The starting design was a nanobody set against a plant D-aminoacyl-tRNA deacylase, with its CDR3 loop lying along one of the enzyme's strands. The structures and binding outcomes here were all computed, and none was measured.

Target sequence: MRAVVQRVLSASVEVEGRIVSEIGAGILVLVGIHDSDVEADADYICRKVLNMRLFPNEQSGKAWDHSVMQRKFGVLLVSQFTLYGILKGNKPDFHAAMSPDQAKTFYALLVEKFRESYAADLVKGNAKTWF

Starting nanobody, numbered sequentially along the chain: QVQLQESGGGLVQAGGSLRLSCAASGRTSSIQTMGWFRQAPGKEREFVATILLSLGITYYTDSVKGRFTISRDNAKNTVYLQMNSLKPDDTAVYYCAARRGAVIGPMKIGRVDYWGQGTQVTVSS

In CDR3, Ala102 and Ile104 paired backbone to backbone with target Ser10, Ser12 and Glu14, while the Ile104 side chain rested on target Val13, Leu28, Val78 and Phe131. Binder Arg99 and Arg111 formed salt bridges with target Glu14 and Glu22, respectively. From CDR2, Ser54 hydrogen-bonded to target Gln6, and Leu55 lay against target Val4 and Leu30. This design was the first baseline, the best so far, on which each round's mutations were made.

Round 1 tried Gly101Ser + Arg111Lys in CDR3 and gave a predicted loss. Gly101 had only grazed target Ser10, whereas Arg111 had lain against target Ile19 besides pairing with Glu22. Lysine keeps the charge but lacks arginine's broad, flat tip. The variant could not be placed reliably, however, and either mutation might have been responsible.

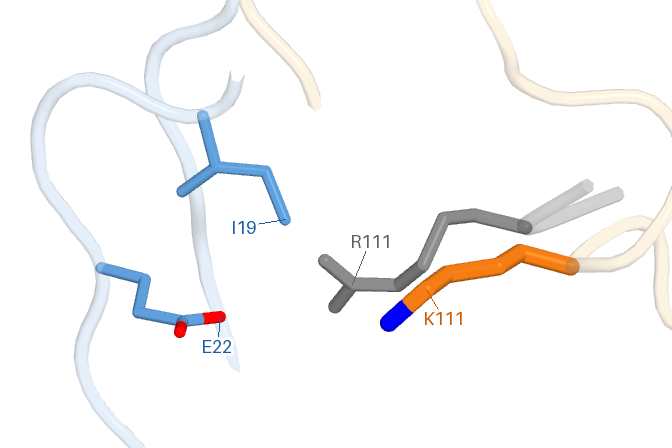
Arg111Lys near target Ile19 and Glu22, with the old side chain gray, the new one orange and target residues blue. Only one of the repeated predictions is pictured each time, with dashes for its possible hydrogen bonds; the discussion ignores those that don't recur across predictions.

Round 2, Tyr59Ala + Val103His, brought a large predicted gain and became the baseline. In CDR2, Tyr59 had brushed target Phe131, and alanine made no lasting contact. In CDR3, Val103 had leaned on target Glu14, while histidine hydrogen-bonded to target Ser12. Binder Lys108 took over the Glu14 salt bridge from Arg99, giving up its own backbone bond there. A polar ring plausibly suited this polar stretch of strand, but neither mutation was tested alone.

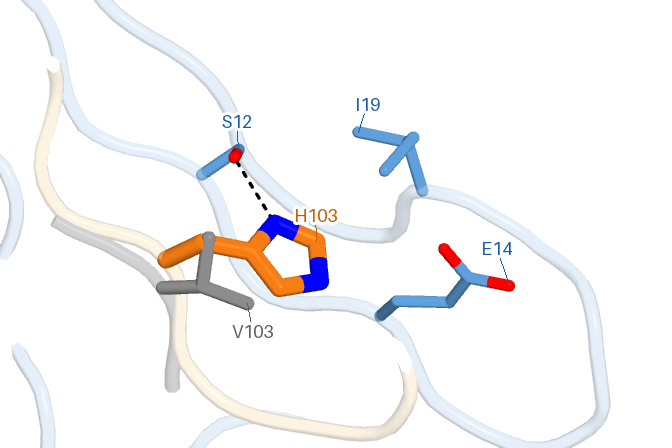
Val103His with target Ser12, Glu14 and Ile19.

Ile57Tyr + Arg100Lys, in round 3, produced a large predicted loss. Ile57 in CDR2 had sat against target Leu30, and the tyrosine lay against Gln80 instead. In CDR3, lysine lost the light touch of Arg100 on target Leu9. Trading a hydrophobic partner for a polar one may have hurt, though the two effects could not be separated.

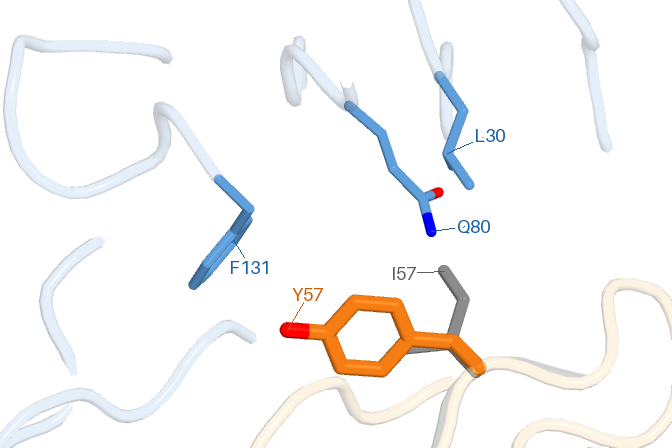
Ile57Tyr with target Leu30, Gln80 and Phe131.

In round 4, Ser30Tyr + Gly101Glu led to a large predicted loss. Ser30 in CDR1 had skimmed target Leu9, and tyrosine found no stable partner. Glu101 hydrogen-bonded to target Ser10 and Ser12, but binder Arg111 let go of target Ile19 and Glu22. The new bonds apparently did not make up for what was disturbed.

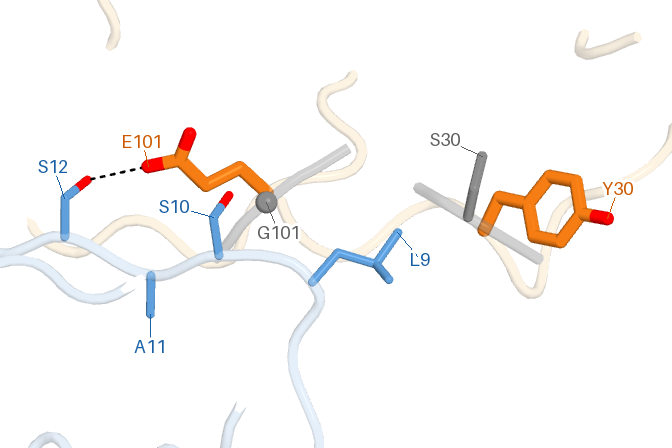
Ser30Tyr + Gly101Glu with target Leu9, Ser10, Ala11 and Ser12.

Round 5 introduced Gly105Phe, and the predicted loss was large. This CDR3 glycine had sat just within reach of target Glu14, and the variant had no dependable binding position. A ring right after the paired backbone may have crowded the strand, or the loop may have needed glycine's flexibility.

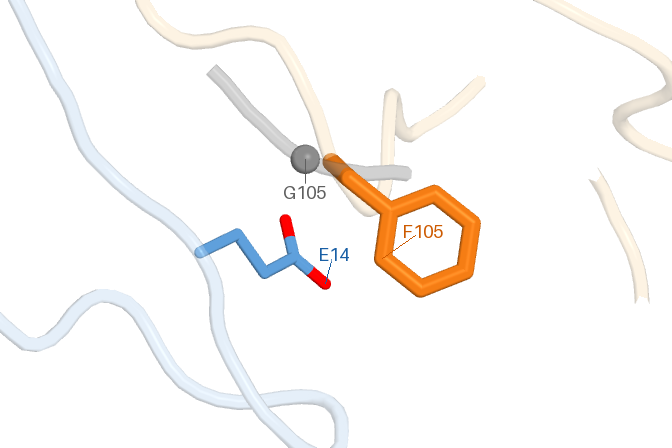
Gly105Phe, laid onto the baseline pose, beside target Glu14.

Gln32Ile, in round 6, was a predicted loss. The CDR1 glutamine had hydrogen-bonded to the backbone of target Arg7 and rested on Val8. Isoleucine, whose side chain cannot form hydrogen bonds, kept only a faint contact with target Gln6.

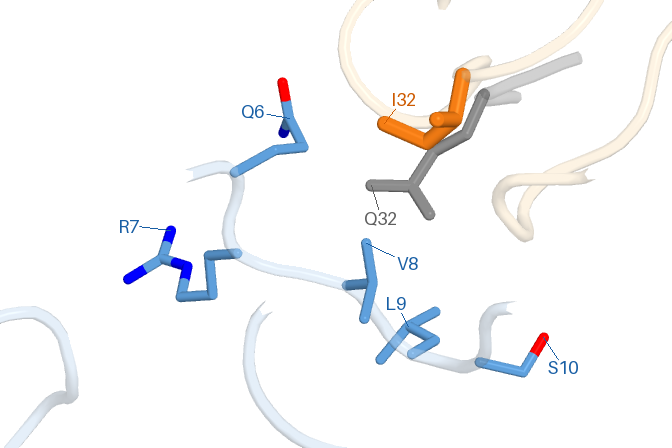
Gln32Ile with target residues Gln6 through Ser10.

Round 7 tried Gln32Arg, with a large predicted loss. No reliable pose emerged to replace glutamine's hold on target Arg7 and Val8. Arginine can donate hydrogen bonds, but its length and its positive charge near target Arg7 may have been unsuitable.

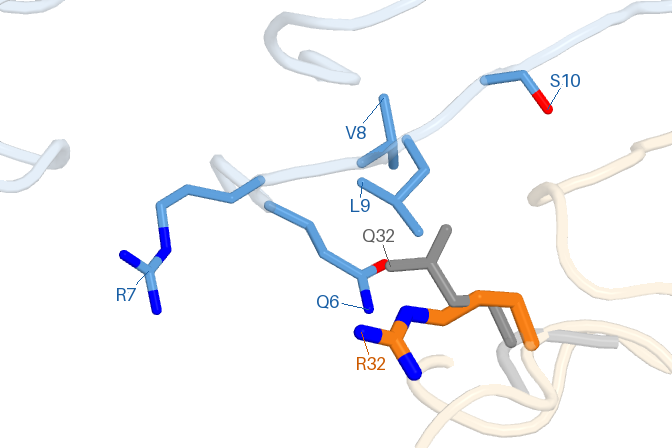
Gln32Arg with target residues Gln6 through Ser10.

His103Asn + Gly105His followed in round 8 and caused a large predicted loss. The pair replaced the histidine bonded to target Ser12 and the glycine beside target Glu14, leaving the pose uncertain. Given round 5, a ring at 105 might have been enough, so asparagine at 103 could not be judged separately.

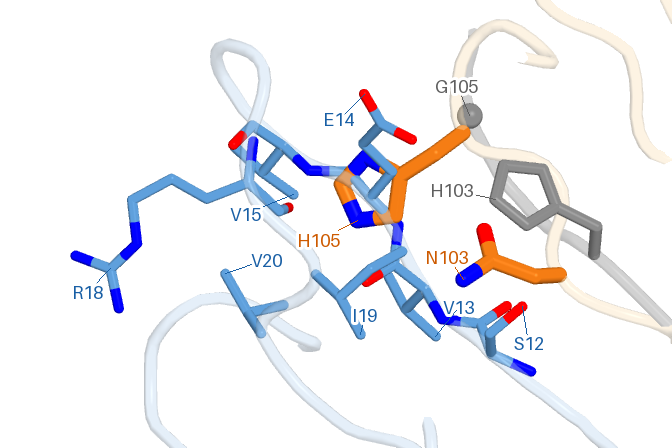
His103Asn + Gly105His, laid onto the baseline pose, with target Ser12, Val13, Glu14 and nearby residues.

For His103Lys + Ile104Asn in round 9, the result was a large predicted loss. His103 had bonded to target Ser12, and Ile104 had covered the hydrophobic patch around target Val13, Val78 and Phe131. The variant could not be positioned with confidence. A polar amide is a poor match for such a patch, although the lysine may also have contributed.

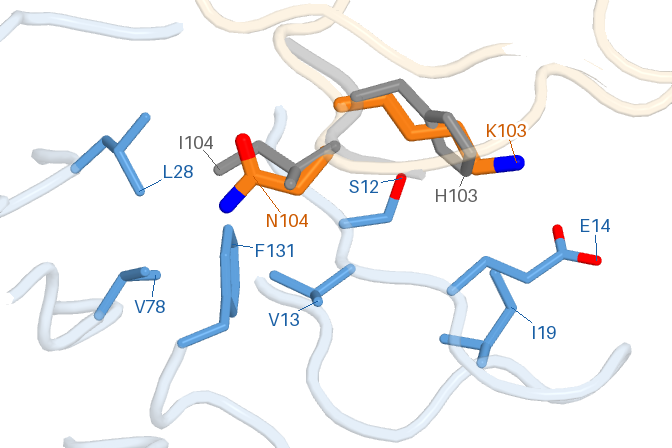
His103Lys + Ile104Asn with target Ser12, Val13, Glu14, Val78, Phe131 and nearby residues.

Round 10 tested Gly101Glu alone and returned a large predicted loss. Where glycine had hardly met target Ser10, glutamate lay against it and formed a hydrogen bond. Elsewhere, binder Gln32 switched from the target Arg7 backbone to Gln6, Lys108 stopped packing against target Glu14, and Arg111 came away from target Ile19. A local bond thus seemed to come at the expense of the wider fit, and this mutation could have accounted for round 4.

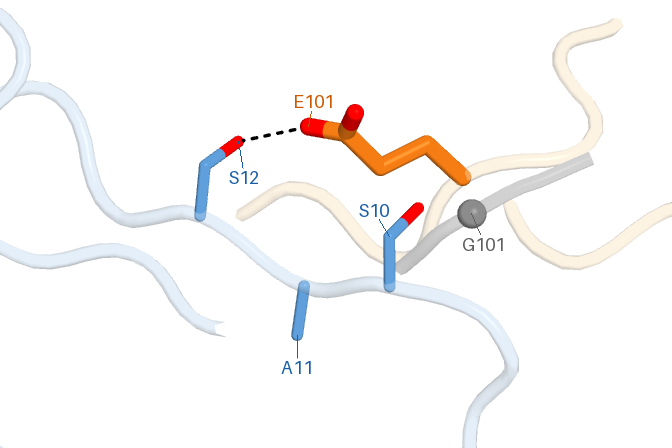
Gly101Glu with target Ser10, Ala11 and Ser12.

Ser30Trp, in round 11, yielded a predicted gain and joined the baseline. Serine had scarcely reached target Leu9, while tryptophan spread across Arg7, Val8 and Leu9. Its broad indole probably buried more of this surface where strand turns into loop. Tyrosine had made no such contacts in round 4, perhaps because of its smaller ring or the accompanying Glu101.

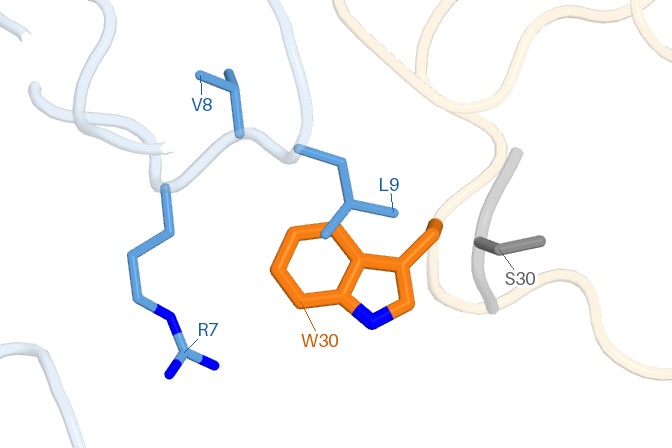
Ser30Trp with target Arg7, Val8 and Leu9.

Round 12 made Gln32Leu, a predicted loss. Leucine kept glutamine's contact with target Val8 but not its bond to the Arg7 backbone. Binder Trp30 also lost contact with target Arg7, although Ile104 picked up target Leu28. Together with rounds 6 and 7, this suggested that position 32 needed a neutral hydrogen-bonding side chain of the right reach.

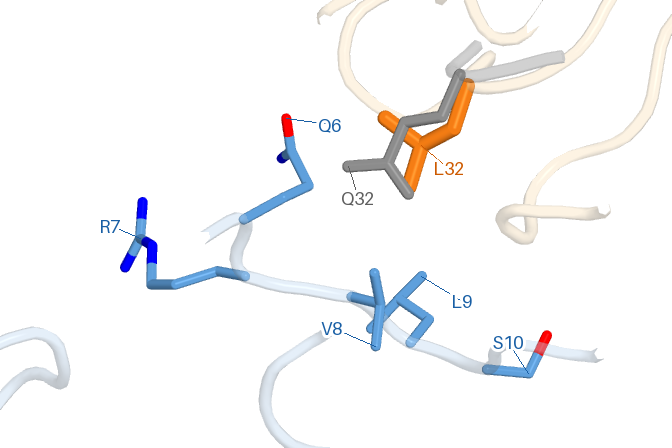
Gln32Leu with target residues Gln6 through Ser10.

With Gly105Tyr in round 13 came a large predicted loss. As with phenylalanine, replacing the glycine next to target Glu14 left no trustworthy pose. The added hydroxyl made no evident difference, again pointing to bulk or lost flexibility.

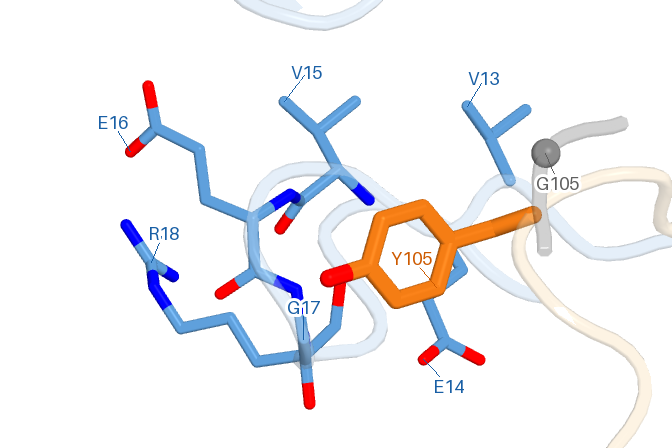
Gly105Tyr, laid onto the baseline pose, with target residues Val13 through Arg18.

Round 14, Pro106Lys in CDR3, gave a predicted gain and was carried forward. Proline had only brushed target Glu14, whereas lysine lay against it and hydrogen-bonded to it through its own backbone. Proline has no backbone NH, so supplying one may have mattered more than adding charge. The gain came even though binder Lys108 lost its salt bridge to target Glu14 and a bond to the target Gly17 backbone.

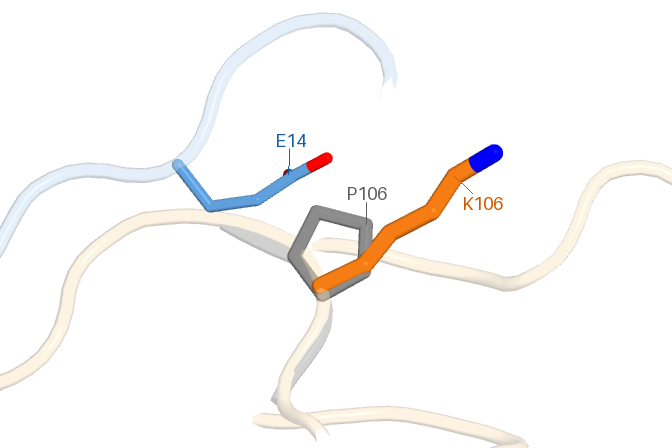
Pro106Lys beside target Glu14.

In round 15, Gly101Val + Ile104Val resulted in a large predicted loss. Gly101 had sat close to target Ser10, and Ile104 had pressed on target Val13, Val78 and Phe131. With the pose unresolved, the cause was unclear: valine may have crowded the strand at 101, underfilled the patch at 104, or both.

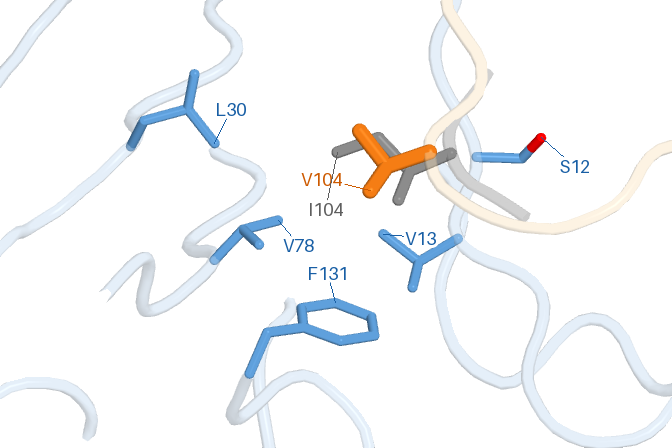
Ile104Val with target Ser12, Val13, Leu30, Val78 and Phe131.

The best design overall was that of round 14, carrying Ser30Trp + Tyr59Ala + Val103His + Pro106Lys. It showed a large predicted gain over the start, with a confidently modelled interface.

Final sequence: QVQLQESGGGLVQAGGSLRLSCAASGRTSWIQTMGWFRQAPGKEREFVATILLSLGITAYTDSVKGRFTISRDNAKNTVYLQMNSLKPDDTAVYYCAARRGAHIGKMKIGRVDYWGQGTQVTVSS

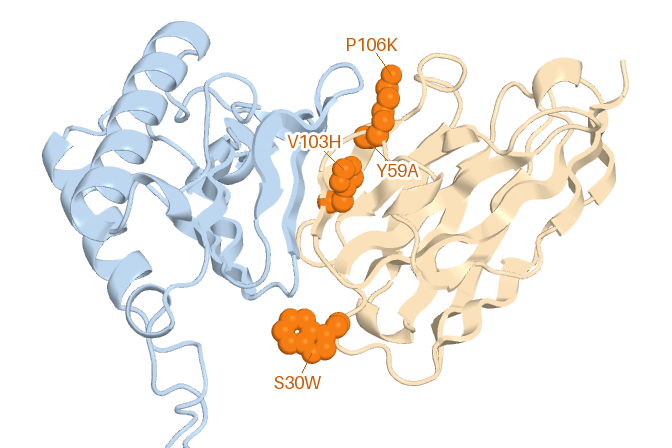
The final complex, with the target pale blue, the binder pale orange and side chains that differ from the start as orange spheres.

For this target, the predictions favored a CDR3 that paired with the Ser10 to Glu14 strand through binder Ala102 and Ile104, with isoleucine covering target Val13, Val78 and Phe131. Around that core they favored a backbone donor at binder 106 for target Glu14 and, less certainly, histidine at 103 for target Ser12. In CDR1, they favored tryptophan at 30 over target Arg7 to Leu9, and glutamine at 32 for the target Arg7 backbone. Binder Ser54, Leu55 and Arg111 also held their contacts in the final model, though none was tested alone.

The changes to avoid, by these predictions, were aromatic rings at binder 105, glutamate at 101, and aliphatic or long cationic side chains at 32. Every variant that replaced Gly101 or Ile104 fared worse, so keeping both was the safer choice, although Ile104 was only ever changed alongside another mutation.